# A minibinder for a Bacteroidota carrier domain

This site posed a mixed chemical problem: exposed hydrophobic side chains lay beside acidic ones, so a binder had to cover the former without leaving the latter short of polar partners. The target was a carrier domain-containing protein from Bacteroidota. All structures and binding effects here were computed, not measured, and may be mistaken.

Target sequence: MEDTVHVLKSFIQENILAEKTELDADTPLQDLGVDSFSLVEIVLFIERRYGQLIPDHLMVPDTFRTVRKLATIVDSLKEA

Starting design, 90 residues: SKKRKRREYKERVEELKRRLEEIAARASEEDFLELLDEVEEVLEELEASEEVLRRIRIAKRMARTFEIDQMIGLLVVVARAIAAMEKKLQ

Computed backbone of the complex, before any changes:
Amino acid sequence: MEDTVHVLKSFIQENILAEKTELDADTPLQDLGVDSFSLVEIVLFIERRYGQLIPDHLMVPDTFRTVRKLATIVDSLKEA
Amino acid sequence: SKKRKRREYKERVEELKRRLEEIAARASEEDFLELLDEVEEVLEELEASEEVLRRIRIAKRMARTFEIDQMIGLLVVVARAIAAMEKKLQ
């Protein structure tokens, strides 16, 4: 969990956010200006970094609400 | 046959560009899903890079569940895919 949270925070901080803005794991990503273009990049990163495809039933807006939520889902896919 | 197919694809790409502009102006969800299907098909036929194809496939999956105001960023994904088609056809 914490490892996945840190990996996702680092990717988003370095590649998605316009500035090196402090990113909290519980802040809604929408509030930080993360749009659907950015979400495509995040999903592609997850697939490449973890070798996991997010299933269709989890490809929904709630999955991407926060880094913590997304990390929880990614960790659940690793254990499957 | 190869020269004729290239011209046919160039025409298809120009039509895709017009459809994208129309969708951006009118925010039609059904037309956007249809455009995404056609874009994926053309990318596959042109043997576009895996990176371009994977982005379009992710966008299609999001477009089925995301709200219309959340889909605007997906228009950028499509525009980039069309640019990749144009580069392939140069």
């Amino acid at each position: 969990m914490e490892d996945t949270v840190h990996v996702l925070k680092s990717f988003i901080q370095e590649n998605i956010l316009a500035e090196k803005t402090e990113l909290d794991a519980d802040t809604p990503l929408q509030d930080l200006g993360v749009d659907s273009f950015s979400l495509v990049e995040i999903v592609l990163f997850i697939e490449r970094r973890y070798g996991q495809l997010i299933p269709d039933h989890l490809m929904v807006p709630d999955t991407f609400r926060t880094v913590r939520k997304l990390a929880t889902i990614v960790d659940s896919l690793k254990e499957a | 046959s190869k020269k004729r197919k290239r011209r046919e694809y160039k025409e298809r790409v120009e039509e895709l560009k017009r459809r994208l502009e129309e969708i951006a102006a009118r925010a039609s969800e059904e037309d956007f899903l249809e455009l995404l299907d056609e874009v994926e098909e053309v990318l596959e036929e042109l043997e576009a890079s895996e990176e371009v194809l994977r982005r379009i496939r992710i966008a299609k999956r999001m477009a089925r569940t995301f709200e219309i105001d959340q889909m605007i960023g997906l228009l950028v994904v499509v525009a980039r895919a069309i640019a990749a088609m144009e580069k392939k056809l140069q």

The binder met the target through helix 3, helix 4 and their connecting loop. Each step mutated the current lead, the best design so far, and was compared with it. Mutated residues always belong to the binder.

## The connecting loop and helix 4

Step 1 put tyrosine in place of Thr65, serine in place of Phe66 and glutamate in place of Leu74; the predicted effect was strongly unfavorable for binding. No reliable complex emerged. Phe66 had rested against the target's Leu39, Val60, Pro61 and Phe64, a hydrophobic patch that serine was probably too small and polar to cover.

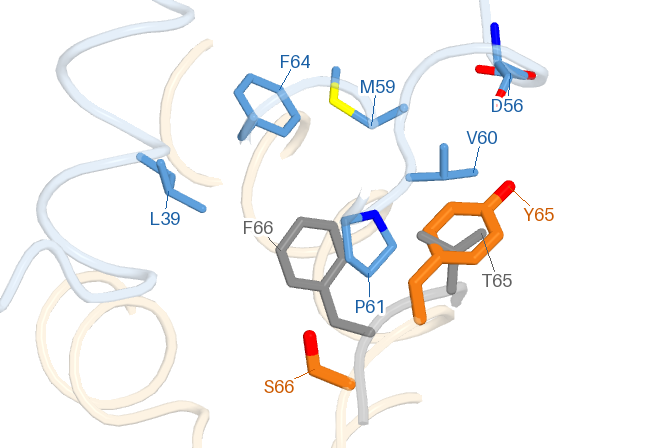
Serine in place of Phe66 and tyrosine in place of Thr65, overlaid on the earlier pose near the target's Leu39, Val60 and Phe64, with old side chains gray, new ones orange and target residues blue. Dashes in these pictures mark polar contacts in a single prediction; some don't hold up in repeat predictions, and the text doesn't count them.

In step 2, aspartate in place of Glu51, methionine in place of Val76 and aspartate in place of Val77 were expected to weaken binding greatly. Position 51 lost its salt bridge to the target's Arg48. Asp77 still lay against the target's Phe37 and Val40, where shielding a charge from water was probably costly.

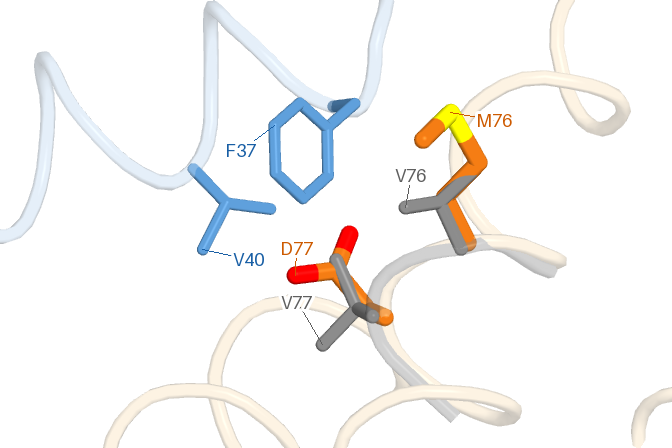
Aspartate in place of Val77 and methionine in place of Val76, with the target's Phe37 and Val40.

The step 3 variant, with aspartate in place of Glu50, alanine in place of Met71 and threonine in place of Val77, showed improved predicted binding and became the current lead. Thr77 only grazed the target's Phe37 and Val40, while the binder's Arg55 and Ile58 gained packing against the target's Glu41 and Glu47, respectively. Helix 3 may have settled more snugly, but no single mutation could be credited.

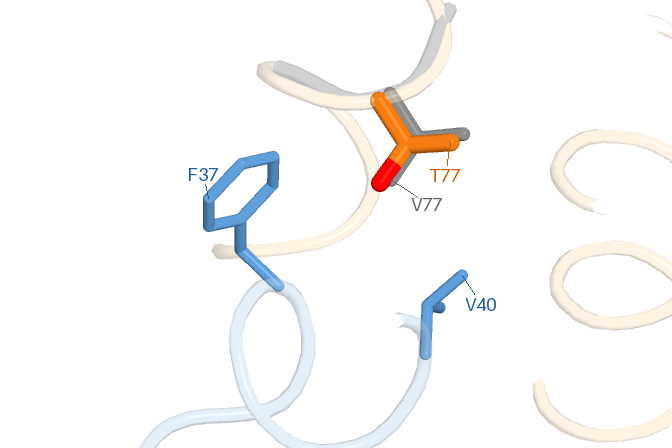
Threonine in place of Val77, with the target's Phe37 and Val40.

With valine in place of Arg61, leucine in place of Gly73 and tryptophan in place of Thr77, step 4 looked like a major setback in the predictions. The binding mode became uncertain. Valine could not reproduce Arg61's salt bridge to the target's Asp56 or its hydrogen bond to the target's Ile54 backbone, and the larger helix 4 residues may have crowded the interface.

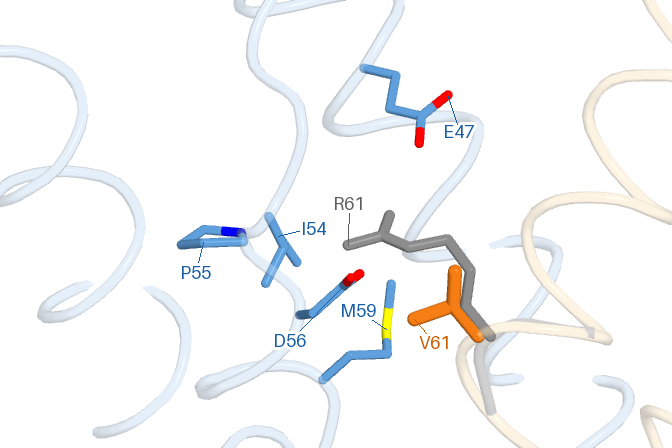
Valine in place of Arg61, overlaid on the earlier pose near the target's Ile54, Asp56 and Met59.

## Helix 3 and the flanking contacts

Introduced in step 5, lysine in place of Glu21, glutamate in place of Arg55 and isoleucine in place of Met62 sharply loosened predicted binding. Arg55's salt bridge to the target's Glu41 gave way to two neighboring negative charges, a likely penalty. Ile62 lost methionine's contact with the target's Val43, and position 21 stayed off the interface.

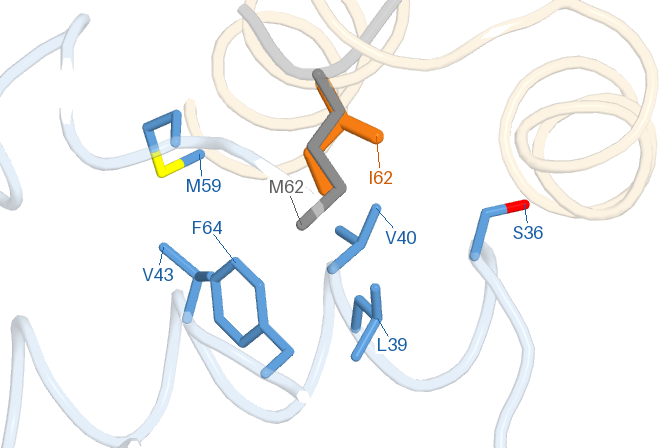
Isoleucine in place of Met62, with the target's Leu39, Val40, Val43 and Met59.

Step 6 put asparagine in place of Lys3, glycine in place of Val76 and alanine in place of Arg80; the computed effect was roughly neutral, and the lead was kept. Position 3 had no steady target contact. Positions 76 and 80 gave up their packing on the target's Phe37, suggesting that it contributed little.

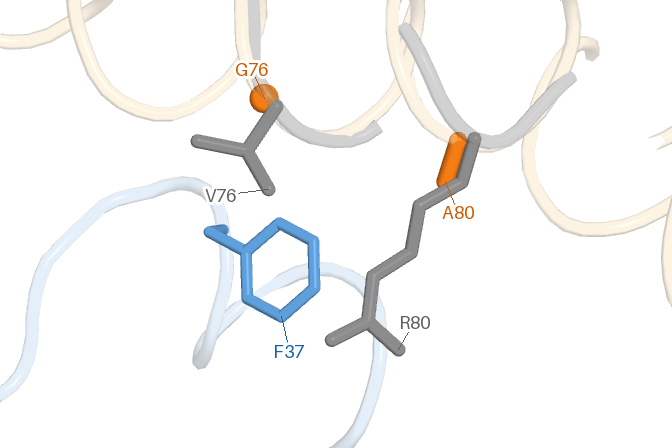
Glycine in place of Val76 and alanine in place of Arg80, with the target's Phe37.

In step 7, methionine in place of Arg55, tryptophan in place of Phe66 and valine in place of Gln70 were predicted to weaken binding severely. Trp66 still covered the hydrophobic patch and added a hydrogen bond to the target's Met59 backbone. However, Met55 lost the target's Glu41 and Leu44, and position 70 lost its backbone hydrogen bond to the target's Ser36, which together may have outweighed that gain.

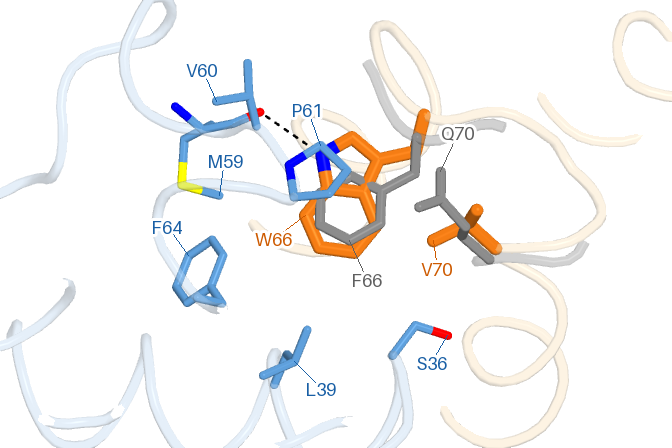
Tryptophan in place of Phe66 and valine in place of Gln70, with the target's Ser36, Met59, Pro61 and Phe64.

The step 8 variant, with leucine in place of Phe32, methionine in place of Ala48 and glycine in place of Val76, showed essentially unchanged predicted binding and was not adopted. Positions 32 and 48 lay outside the interface. Gly76 again only brushed the target's Phe37, supporting the idea that this side chain was dispensable.

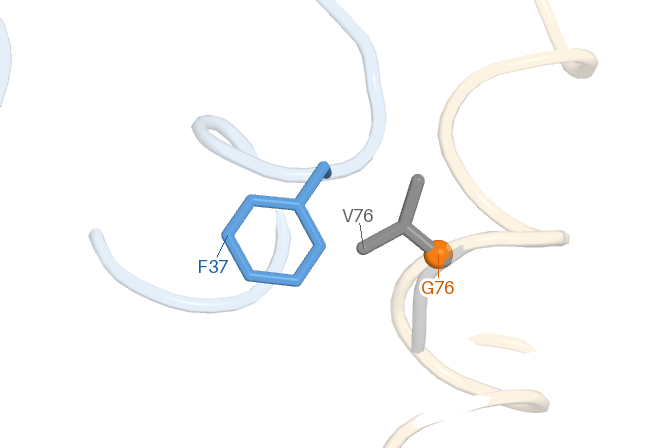
Glycine in place of Val76, with the target's Phe37.

With lysine in place of Asp31, isoleucine in place of Met62 and proline in place of Glu67, step 9 looked like an improvement in the predictions and became the current lead. Ile62 packed against the target's Leu39, Val40 and Met59, so it was probably not the main problem in step 5. Lys31 made no steady target contact, and Pro67, which grazed the target's Pro61, may have stiffened the loop. The binder's Ala71 gained a backbone hydrogen bond to the target's Ser36, but its Glu51 lost the salt bridge to the target's Arg48, leaving the improvement without a clear explanation.

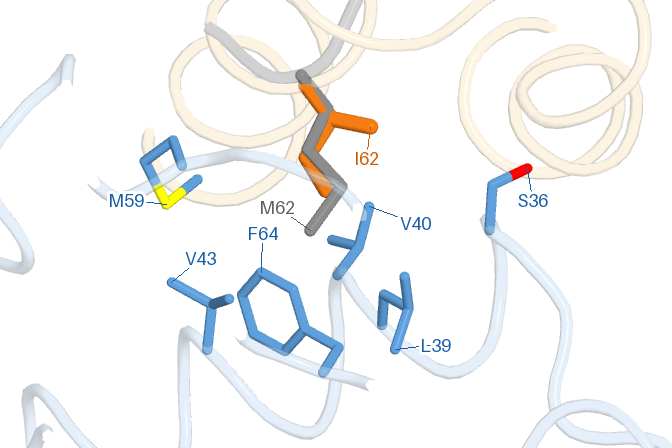
Isoleucine in place of Met62, with the target's Leu39, Val40, Val43 and Met59.

## The acidic rim and the approach to the target's Ser36

Built into the current lead in step 10, phenylalanine in place of Arg55, asparagine in place of Gln70 and isoleucine in place of Val76 greatly loosened modelled binding. Phe55 packed on the target's Phe37 and Val40 but left its Glu41 and Leu44. Hydrophobic contact seemed a poor exchange for the salt bridge.

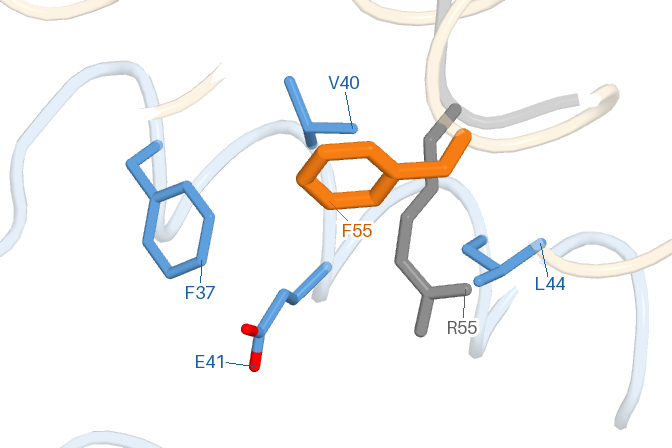
Phenylalanine in place of Arg55, with the target's Phe37, Val40, Glu41 and Leu44.

Step 11 put leucine in place of Arg61, threonine in place of Gly73 and isoleucine in place of Thr77; the predicted effect was highly unfavorable. As in step 4, no dependable pose was found. Leucine offered the target's Asp56 no charge partner, and threonine added bulk where Gly73's backbone had bonded to the target's Ser36; either could have mattered.

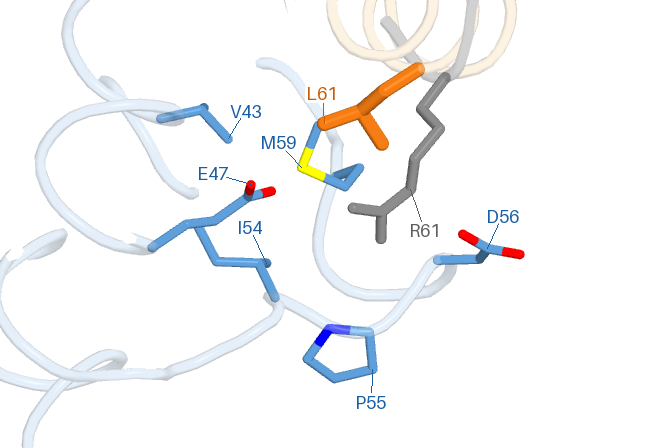
Leucine in place of Arg61, overlaid on the earlier pose near the target's Ile54, Asp56 and Met59.

In step 12, histidine in place of Ile58, tyrosine in place of Thr65 and methionine in place of Arg80 were expected to weaken binding. His58 hydrogen-bonded to the target's Glu47 but lost its Val40. Tyr65 exchanged a hydrogen bond to the target's Met59 backbone for one to its Asp56. The new bonds apparently did not repay those losses.

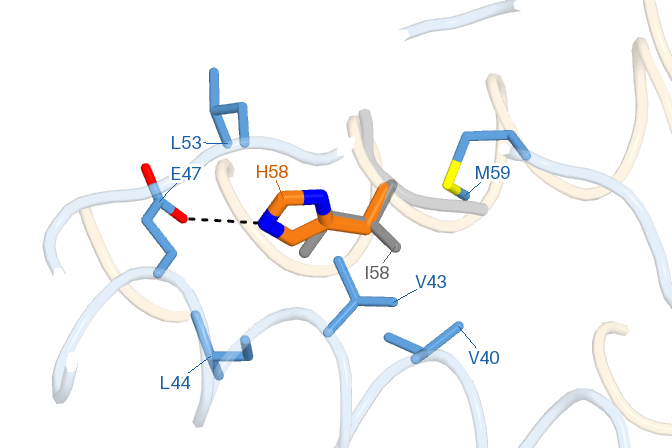
Histidine in place of Ile58, with the target's Val40, Val43, Leu44 and Glu47.

The step 13 variant, with leucine in place of Ile58, leucine in place of Gly73 and valine in place of Arg80, showed greatly reduced predicted binding. Leu58 kept the hydrophobic contacts, and Val80 lost packing that had seemed dispensable. Suspicion therefore fell on Leu73, which pressed against the target's Asp35 and lost the backbone hydrogen bond to its Ser36.

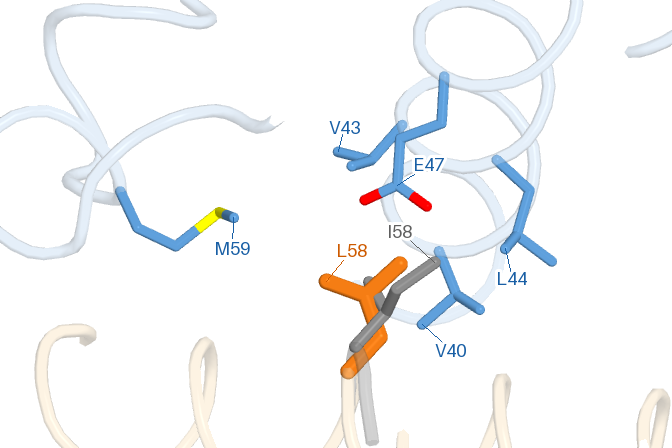
Leucine in place of Ile58, with the target's Val40, Val43 and Leu44.

With histidine in place of Arg55, tyrosine in place of Gly73 and phenylalanine in place of Thr77, step 14 looked far worse in the predictions. His55 kept a hydrogen bond to the target's Glu41 but no salt bridge. Tyr73 met the target's Asp35, and the backbones of binder residues 71, 73 and 74 all lost their bonds to the target's Ser36, as though added bulk had pushed helix 4 away.

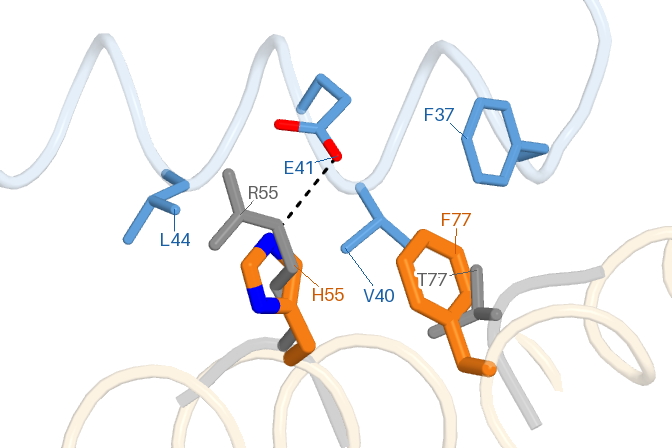
Histidine in place of Arg55 and phenylalanine in place of Thr77, with the target's Phe37, Val40 and Glu41.

## The hydrophobic face and its edges

Introduced in step 15, tyrosine in place of Arg55, phenylalanine in place of Val76 and methionine in place of Arg80 sharply loosened predicted binding. Positions 76 and 80 still touched the target's Phe37. Tyr55 preserved arginine's packing and hydrogen-bonded to the target's Glu41, which suggested that the missing positive charge mattered.

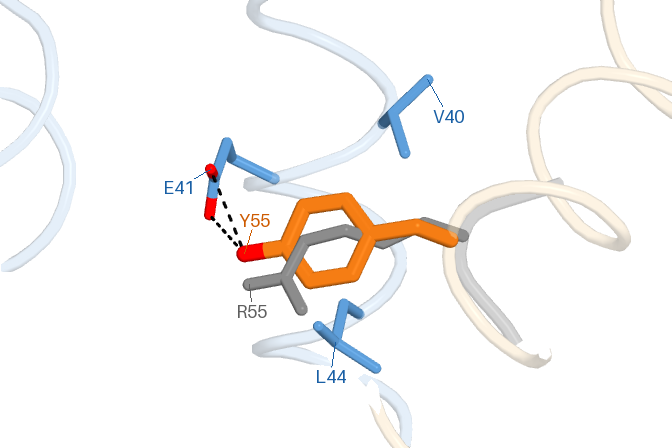
Tyrosine in place of Arg55, with the target's Val40, Glu41 and Leu44.

Step 16 put asparagine in place of Arg55, tyrosine in place of Phe66 and threonine in place of Ile72; the computed effect was strongly unfavorable. The short Asn55 reached only the target's Val40, and Tyr66 traded the target's Phe64 for its Met59. Both plausibly contributed, whereas position 72 stayed at the margin.

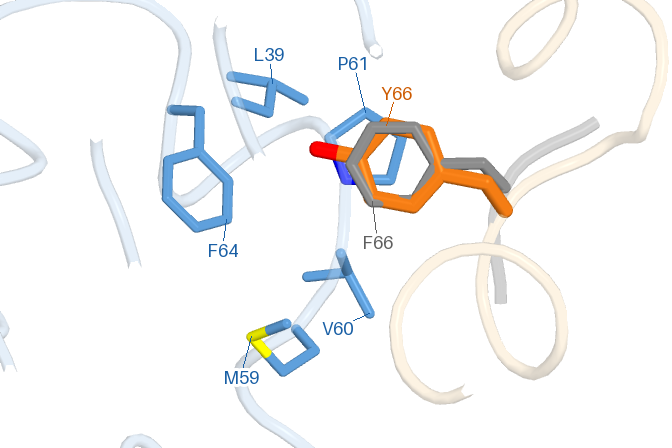
Tyrosine in place of Phe66, with the target's Leu39, Met59, Pro61 and Phe64.

In step 17, leucine in place of each of Glu51, Ile58 and Ala59 was predicted to weaken binding greatly. The complex could not be modelled with confidence. Leu58 had fitted a pose in step 13, so one possibility was that enlarging Ala59, which had skimmed the target's Val40, obstructed helix 3.

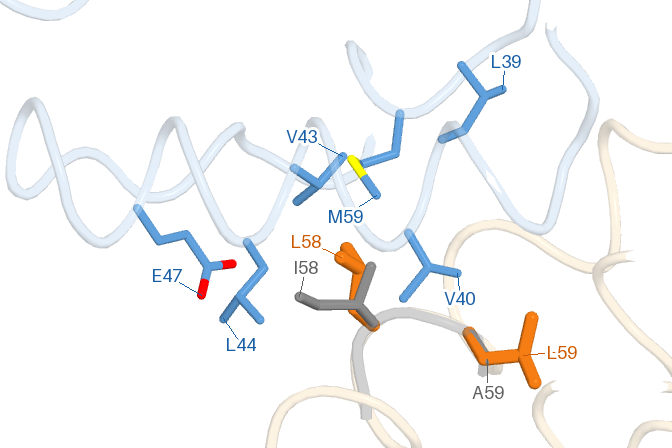
Leucine in place of Ile58 and Ala59, overlaid on the earlier pose near the target's Val40, Val43 and Leu44.

## The interface as a whole

The best design came from step 9 and carried the mutations of steps 3 and 9. It was predicted to bind better than the start, with a confidently modelled interface.

Final design: SKKRKRREYKERVEELKRRLEEIAARASEEKFLELLDEVEEVLEELEASDEVLRRIRIAKRIARTFPIDQAIGLLVTVARAIAAMEKKLQ

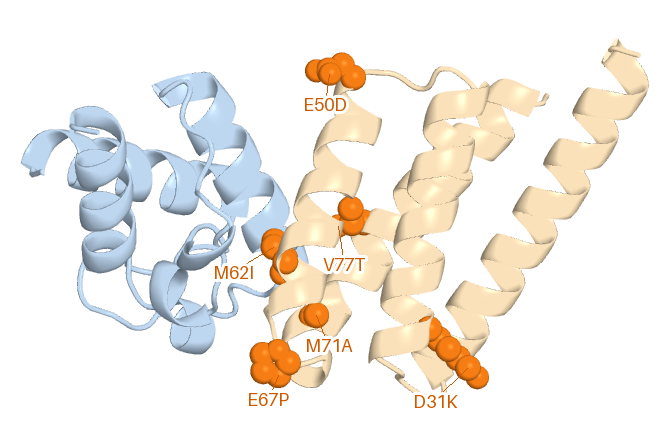
The final complex, with the target pale blue, the binder pale orange and side chains that differ from the start as orange spheres.

Mutations always came in groups, so preferences at single positions remained inferences. The predictions favored hydrophobic side chains at the center: the binder's Ile58 and Ile62 over the target's Leu39, Val40, Val43, Leu44 and Met59, and Phe66 on the patch around the target's Pro61 and Phe64. Around them, they favored long, positive side chains, with Arg54, Arg55 and Arg61 pairing with the target's Glu47, Glu41 and Asp56, respectively, and a small polar Thr65 bonding to the target's Met59 backbone. Glycine at 73 appeared to let helix 4 reach the target's Ser36, while positions 76 and 80 tolerated small residues. The changes to avoid, on these predictions, were replacing Arg55 or Arg61, enlarging Gly73, removing the ring at 66, and putting charge or bulk at 77.